Mutations in an antibody Fv against an NTP pyrophosphohydrolase, trial by trial

The target is an NTP pyrophosphohydrolase from Actinomycetaceae, possibly one domain of it: MTVEIRVTHEDNSYEQYAVAREPVADPEAWTTVSWDNGGAEPFTIQVHPEEVFTGEQAVPVFRAYIEDGTLPPADLLRRLDI

The binder is an antibody Fv, with each chain numbered sequentially from its first residue; its starting sequence, the first reference, is: VH: DVQLQESGPGLVKPSQSLSLTCSVTGYSITSFNSWNWIRQFPGNKLEWMGYISSSGNTYYNPSLKNRVSITRDTSKNQFFLKLNSVTAEDTARYYCTRLGLTDTYWGQGTLVTVSA VL: DIVMTQSQKFMSTSVGDRVSITCKASQNVGHNVAWYQQKPGQSPKLLIYSASNRATGVPDRFTGSGSGTDFTLTINNMKSEDLADYFCQQSFSLPYTFGAGTKLELK

The predicted pose of the binder on its target:
């Protein structure tokens, strides 16, 4: 699975970031993640290997956000095109 | 309210080790984030020294040539800096920090002078 | 290591001026640049994150721009309380690196 966060501003503009589990070692290395959404073709995205989570690995990220309102460190965030 | 406070000796002799403590209140150092040491030299140059993650993994600036180690005591909610084999060029103000994307927290910094 | 270069160490300015401080990265860092303000006797304070977003409580006269290698912090309508040191910092890859800083001074 992948984890993304959205930062929303008062004017309803926003940024969206892919979260990494650890610092990205090679910014030129990409892998494909896909999942079946019930459509004819699966959704696919390209992420860094460090941006792929197990469900258990994602729990600390969600807990910090929900319980503390805390966002990840800047080196674990990659801004997505919007 | 998250606060960080540095403590330790302000004077260290050359060739000895510098040891500092960061005491954190208002947030658990085991919650997802990273806990940094950054120093500021005379002349205001800033240098990131390294961090310890919430899971205990450490990442160091290679410029310190393995002289640095960062450890923690989760029961006291503290993390530590050790810098070995110091010289006068290690004289700086040392900060502990939490550098989130939108929220940064810095201690007040502690001056460490390396002098005979 | 990614080198962050602030080519001007000092800038003379006047209240009301528009001031632009530049920072150049030695390689593409995307949007992973922050700007900090530091006043005498204080710790650095985050002004801009992700190259162009103001941190909470930062006046809108501060704007950040750029991506890739060339970044600019602009202060519109300079005020006396804006006299400080300004640092850019990249968070694209470890080690984090800072520019050498730009000090704003009154003419």
């Amino acid at each position: 699975m992948t984890v993304e966060i959205r930062v929303t501003h008062e004017d309803n503009s926003y940024e969206q970031y892919a979260v990494a589990r650890e610092p990205v070692a090679d910014p030129e290395a990409w892998t494909t993640v896909s999942w079946d959404n019930g459509g004819a073709e699966p959704f696919t995205i390209q992420v860094h290997p460090e941006e792929v989570f197990t469900g258990e690995q994602a729990v600390p990220v969600f807990r910090a956000y929900i319980e503390d309102g805390t966002l990840p460190p800047a080196d674990l965030l990659r801004r997505l095109d919007i | 309210d998250v606060q960080l406070q540095e403590s330790g000796p302000g004077l260290v002799k050359p060739s000895q080790s510098l040891s500092l403590t960061c005491s954190v209140t208002g947030y658990s150092i085991t919650s997802f984030n990273s806990w940094n040491w950054i120093r500021q030299f005379p002349g205001n140059k800033l240098e990131w020294m390294g961090y310890i993650s919430s899971s205990g993994n450490t990442y160091y600036n290679p410029s310190l040539k393995n002289r640095v180690s960062i450890t923690r005591d989760t029961s006291k909610n503290q993390f530590f800096l050790k810098l070995n084999s110091v010289t006068a060029e290690d004289t700086a103000r040392y900060y502990c920090t939490r550098l989130g994307l939108t929220d940064t927290y810095w201690g007040q910094g502690t001056l460490v002078t390396v002098s005979a | 290591d990614i080198v962050m270069t602030q080519s001007q160490k000092f800038m003379s300015t006047s209240v009301g001026d528009r001031v632009s401080i530049t920072c150049k990265a030695s390689q593409n860092v995307g949007h992973n640049v922050a700007w900090y303000q530091q006043k005498p006797g204080q710790s650095p304070k985050l002004l801009i994150y992700s190259a162009s977003n103001r941190a909470t409580g930062v006046p809108d006269r501060f704007t950040g721009s750029g991506s890739g290698t060339d970044f600019t912090l602009t202060i519109n309508n300079m005020k006396s309380e804006d006299l400080a040191d300004y640092f850019c910092q990249q968070s694209f890859s470890l080690p984090y690196t800072f520019g050498a800083g730009t000090k704003l001074e009154l003419k």

The structures and effects described here are computed by a prediction model, not measured, and real binding may differ.

The first trial pairs heavy Y51→W with light H31→Y. In the reference, heavy Y51, in CDR-H2, hydrogen-bonds to target D75 and packs against it, while light H31, in CDR-L1, packs on target R79. Judged against the reference, the pair is predicted to confer no change in binding to the target. Heavy W51 now packs on P23, D75 and L76 but has no hydrogen bond to D75, and light Y31 still packs on R79. Added aromatic surface may simply offset the lost polar contact. The reference stays as it was.

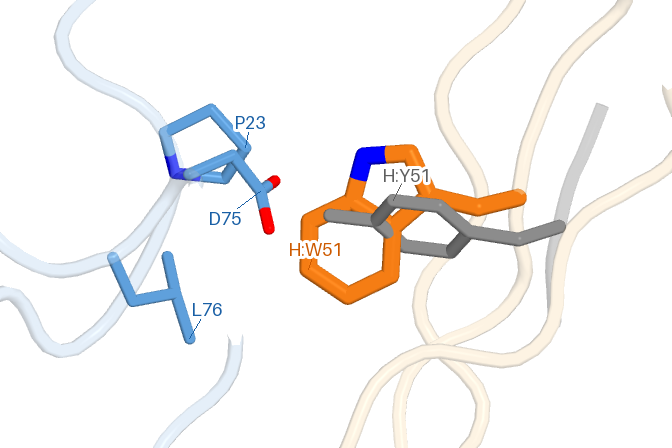
Heavy Y51→W with target residues P23, D75 and L76; the old side chain is gray, the new one orange and the target blue. Here and below, any dashes link polar atoms that lie close in one sampled model; the discussion ignores those that don't recur across predictions.

The next trial combines heavy S31→Y and light F92→Y. Heavy S31, in CDR-H1, only grazes target D68; light F92, in CDR-L3, packs on target P27. The short version for this pair: likely no change in predicted binding. Heavy Y31 gains a hydrogen bond to E67 and packs on D68, but light Y92 makes only slight contact with P27. The gain on one chain may be cancelled by the loss on the other. The reference is kept.

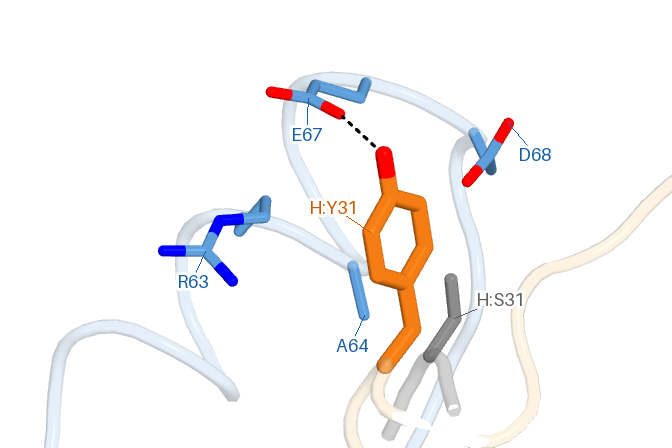
Heavy S31→Y beside target residues R63, A64, E67 and D68.

Here heavy S31→L is joined by heavy L99→V. S31 again starts with little more than a touch on D68, and L99, in CDR-H3, lies lightly against target P73 and A74. Given these two mutations, the model would expect binding that is unaltered. L31 packs on R63 and A64, and V99 still grazes P73. Elsewhere, heavy Y27 loses its hydrogen bond to T70 while heavy N57 and Y59 each gain one to E22, so the contacts roughly balance. The reference does not change.

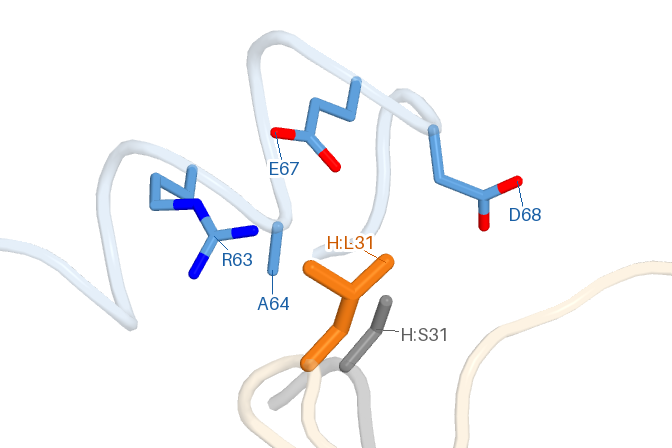
Heavy S31→L beside target residues R63, A64, E67 and D68.

Heavy Y51→H and light S50→W come next. Heavy Y51 holds D75 as described above. Light S50, in CDR-L2, hydrogen-bonds to target Y17 and packs on it, and its backbone hydrogen-bonds to R79. According to the prediction, the pair makes the binder much worse at holding the target. The model cannot place the variant with confidence, so there are no new contacts to read. A bulky tryptophan in place of a small serine that touches the target may be hard to fit, though the histidine could share the blame. Neither mutation is carried forward.

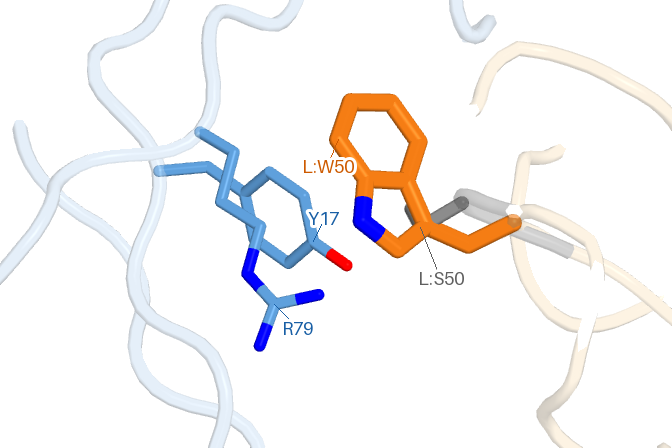
Light S50→W with target residues Y17 and R79.

This trial makes heavy S31→G and heavy T102→V. S31 has its slight contact with D68, and T102, in CDR-H3, has a similarly slight one with target L71. Adding both mutations to the binder should, by the model's estimate, make binding no different. G31 has no steady contact with the target, while V102 packs on L71, as a nonpolar side chain plausibly would. Light N53 and L94 lose their packing on E15 and D75. The reference stands.

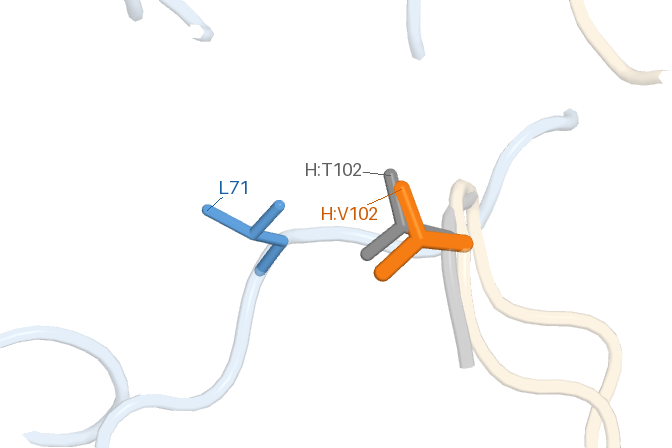
Heavy T102→V beside target residue L71.

Heavy G100→F is now tried with light H31→D. G100, in CDR-H3, lies lightly against target P72, P73 and A74; H31 packs on R79. The pair is predicted to make binding much weaker. No reliable pose emerges for the variant. A large phenylalanine may not fit where a glycine sat against the target, but the trial cannot separate it from H31→D. The reference is retained.

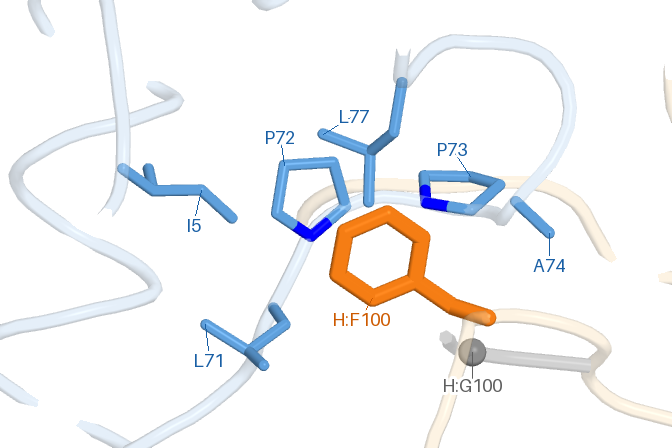
Heavy G100→F, laid onto the earlier pose, near target residues I5, L71, P72, P73, A74 and L77.

Heavy N33→S and heavy G100→D follow. N33, in CDR-H1, lightly touches target T70, L71 and P73, and G100 sits as before. Judged against the reference, the pair is predicted to confer no change in binding to the target. S33 keeps a light touch on P73, and D100 lies loosely near T70, L71, P72 and P73. With weak contacts before and after, little may be at stake. The reference is unchanged.

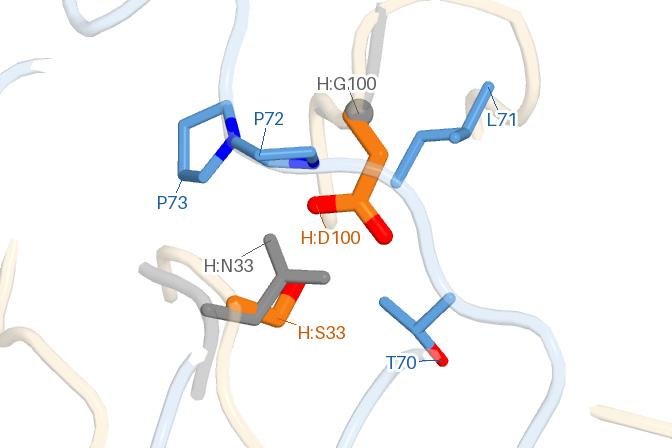
Heavy N33→S and G100→D with target residues T70, L71, P72 and P73.

The next pair is heavy Y27→Q and heavy L101→D. Y27, in CDR-H1, packs on target D68 and T70 and hydrogen-bonds to T70. L101, in CDR-H3, packs on target Y17 and L77. The short version for this pair: likely worse predicted binding. The variant has no trustworthy pose. An aspartate puts charge where leucine met the nonpolar L77, a plausible cost, but the loss of the Y27 ring may matter too. Both mutations are dropped.

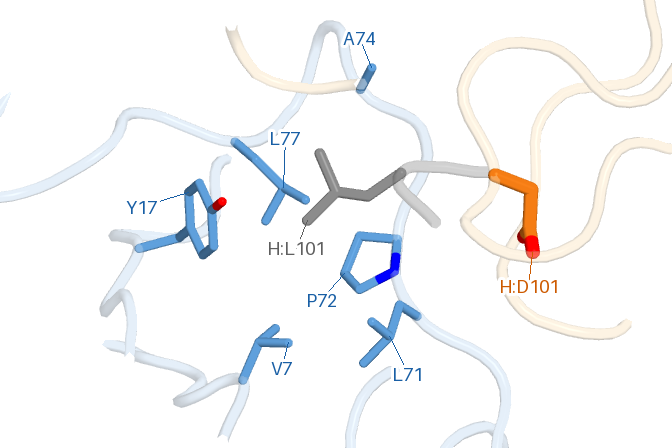
Heavy L101→D, laid onto the earlier pose, near target residues V7, Y17, L71, P72, A74 and L77.

Two light-chain mutations come together here, Y49→F and L94→I. Y49, a framework residue, lightly touches target V7, H9, E15 and Y17; L94, in CDR-L3, packs on P23 and D75. Given both, the model would expect binding that is unaltered. F49 still touches Y17, and I94 keeps P23 but not D75. Isoleucine is close to leucine in size and polarity, which may explain the small effect. The reference is kept.

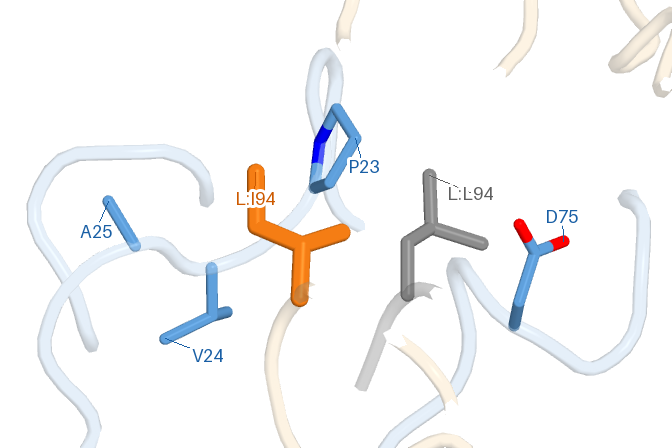
Light L94→I with target residues P23, V24, A25 and D75.

Light H31→Y returns, this time with light S52→D. H31 packs on R79, and S52, in CDR-L2, barely reaches the same arginine. According to the prediction, the pair makes the binder better at holding the target. Y31 packs on R79, and D52 forms a salt bridge with it. Opposite charges meeting is a likely reason, though H31→Y is not ruled out as a contributor. Both mutations are carried forward in a new reference.

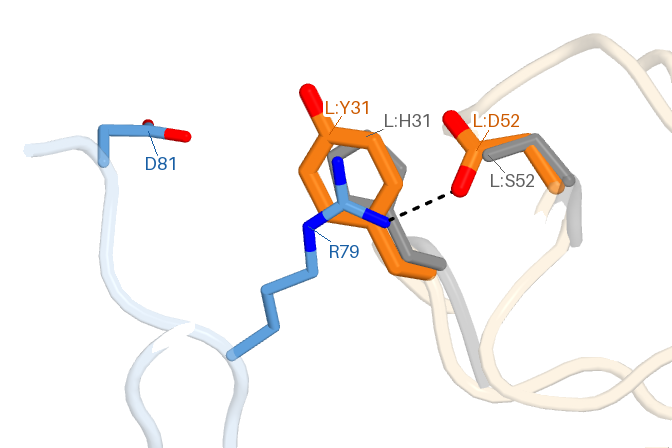
Light H31→Y and S52→D near target residues R79 and D81.

Heavy S34→T is added with light Y49→F. S34, in CDR-H1, packs on target P73; Y49 makes its light framework contacts. Adding the pair to the binder should, the model predicts, make binding tighter. T34 packs on P23, D75 and L76 and hydrogen-bonds to D75, while F49 still grazes Y17. Threonine's extra methyl group, with its hydroxyl retained, may suit this mixed surface, but the trial does not isolate it. Both mutations join the reference.

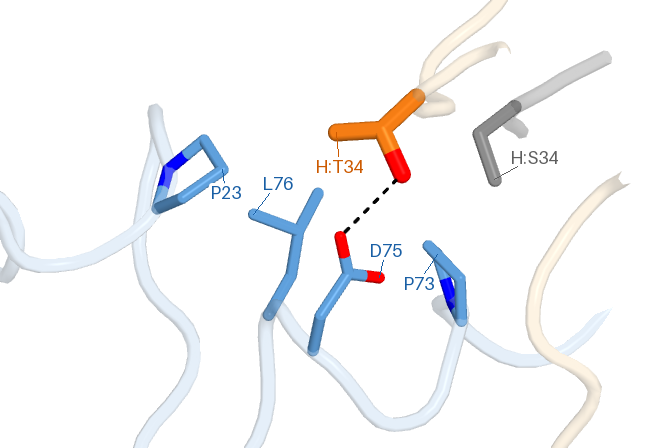
Heavy S34→T with target residues P23, P73, D75 and L76.

Next come heavy N57→G and light N32→D. N57, in CDR-H2, hydrogen-bonds to target E22 and packs on it. The side chain of N32, in CDR-L1, hydrogen-bonds to the backbone of target L77. The pair is predicted to make binding much weaker. G57 only brushes E22, and D32 only brushes L77 and R78. Both polar contacts are gone, which probably explains the drop without dividing it between them. The reference stays.

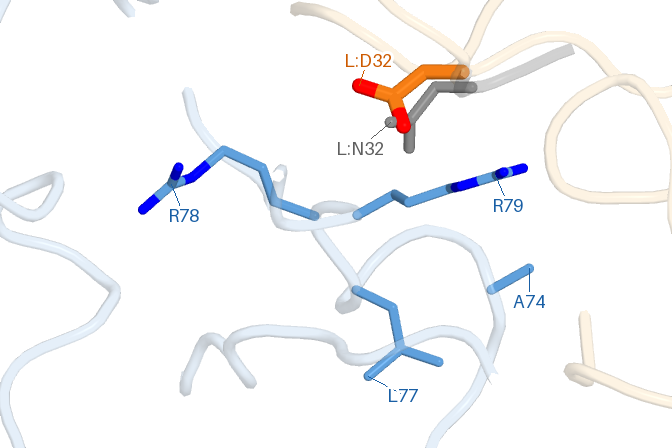
Light N32→D with target residues A74, L77, R78 and R79.

Heavy T30→D is paired with light Y96→F. T30, in CDR-H1, has no steady contact with the target; Y96, in CDR-L3, hydrogen-bonds to D75 and packs on it. Judged against the reference, the pair is predicted to confer improved binding to the target. D30 still has no steady contact. F96 gives up the hydrogen bond and packs on P23 as well as D75, and light S93 and L94 now pack on V24. A less polar ring may favor proline, but the contacts do not show what T30→D contributes. Both mutations are carried into the new reference.

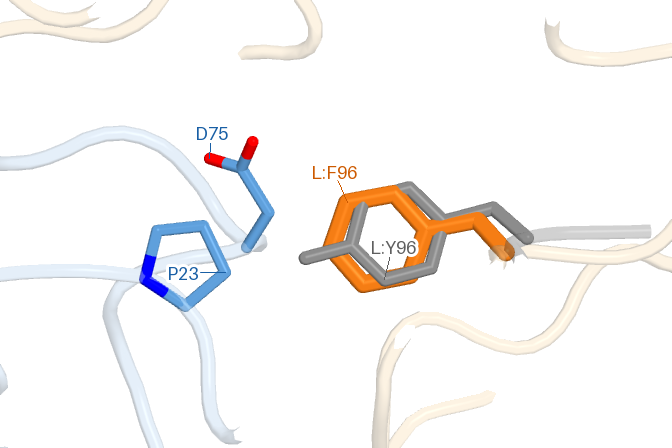
Light Y96→F with target residues P23 and D75.

Heavy N57→Q and heavy G100→N are tried together. N57 holds E22 as before, and G100 lightly touches P73 and A74. The short version for this pair: likely much worse predicted binding. Q57 has no steady contact, though N100 packs on P72 and its side chain hydrogen-bonds to the backbone of L71. The longer glutamine seems not to replace asparagine at E22, and the new contacts do not make up for whatever is lost. The reference does not move.

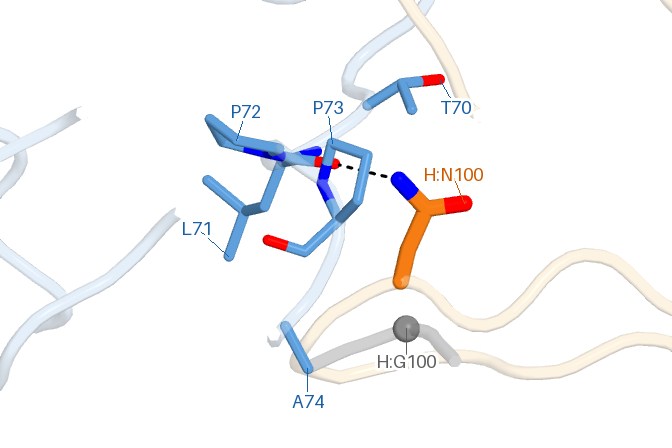
Heavy G100→N with target residues T70, L71, P72, P73 and A74.

Heavy L99→D is combined with light Y31→F. The backbone of L99 shares a hydrogen bond with that of target A74, and Y31 packs on R79. Given these mutations, the model would expect binding that is strongly diminished. D99 packs on P73 without the backbone bond, and F31 keeps its place on R79. Heavy T34 also loses its hydrogen bond to D75. A charged side chain against proline is a likely poor match, though Y31→F is not cleared. Neither is kept.

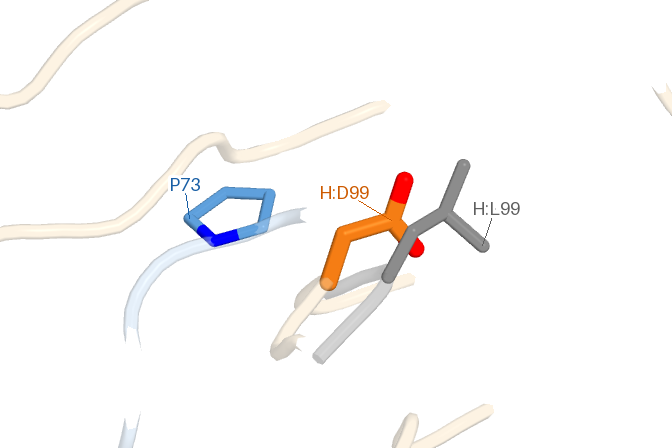
Heavy L99→D beside target residue P73.

Now heavy Y51→N meets heavy S55→R, both in CDR-H2. In the current reference Y51 hydrogen-bonds to E22 and packs on P23, while S55 barely touches E22. According to the prediction, the pair makes the binder much worse at holding the target. N51 hydrogen-bonds to D75 but no longer packs on P23, and R55 still only grazes E22. The loss of an aromatic ring against proline is one plausible cause. The reference remains.

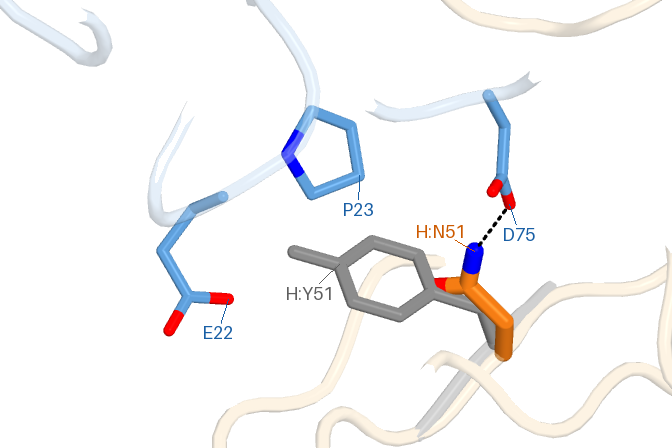
Heavy Y51→N with target residues E22, P23 and D75.

Heavy T34→D is tried with light S93→Q. T34 packs on P23, D75 and L76 and hydrogen-bonds to D75; S93, in CDR-L3, packs on V24 and P27. Adding the pair to the binder should, by prediction, make binding much weaker. D34 packs on P73 and sits close to D75, while Q93 only skims A25 and P27. Two negative charges near each other probably repel, though S93→Q may add to the loss. The reference is unchanged.

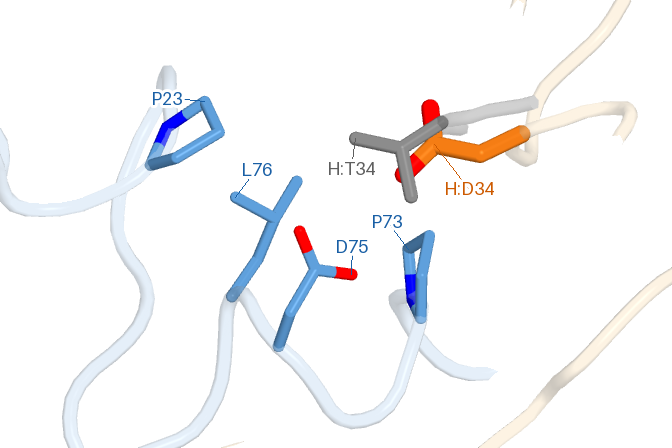
Heavy T34→D with target residues P23, P73, D75 and L76.

The overall best design therefore carries heavy T30→D and S34→T with light H31→Y, Y49→F, S52→D and Y96→F, and is predicted to bind far better than the start: VH: DVQLQESGPGLVKPSQSLSLTCSVTGYSIDSFNTWNWIRQFPGNKLEWMGYISSSGNTYYNPSLKNRVSITRDTSKNQFFLKLNSVTAEDTARYYCTRLGLTDTYWGQGTLVTVSA VL: DIVMTQSQKFMSTSVGDRVSITCKASQNVGYNVAWYQQKPGQSPKLLIFSADNRATGVPDRFTGSGSGTDFTLTINNMKSEDLADYFCQQSFSLPFTFGAGTKLELK

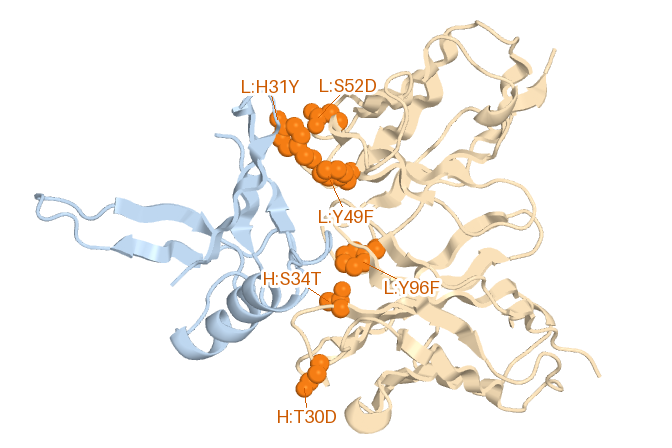
The whole complex, target pale blue and binder pale orange, with the side chains that differ from the start as orange spheres.

Taken together, the predictions favor a binder that matches the charge and polarity of each patch of this target. At R79, they favor an acid at light 52, with an aromatic residue at light 31 beside it. Around P23 and D75, they favor threonine at heavy 34, phenylalanine at light 96 and a large aromatic at heavy 51, where tryptophan is tolerated but histidine and asparagine each appear in much weaker pairs. An acid at heavy 34 is best avoided, since D75 is already negative.

At E22, asparagine at heavy 57 looks worth keeping: glycine and glutamine both lose its contact in much weaker pairs. Light N32, which reaches the backbone of L77, and small S50, beside Y17, also look worth keeping, on the evidence of one pair each. In CDR-H3, the predictions favor nonpolar residues at heavy 99 and 101 and advise against acids there. Heavy 100 is less clear: aspartate is tolerated, while phenylalanine and asparagine appear only in much weaker pairs. Heavy 31 accepts tyrosine, leucine or glycine with no predicted gain, so it offers little leverage. Because every trial changes two residues, these lessons are leads to test one mutation at a time.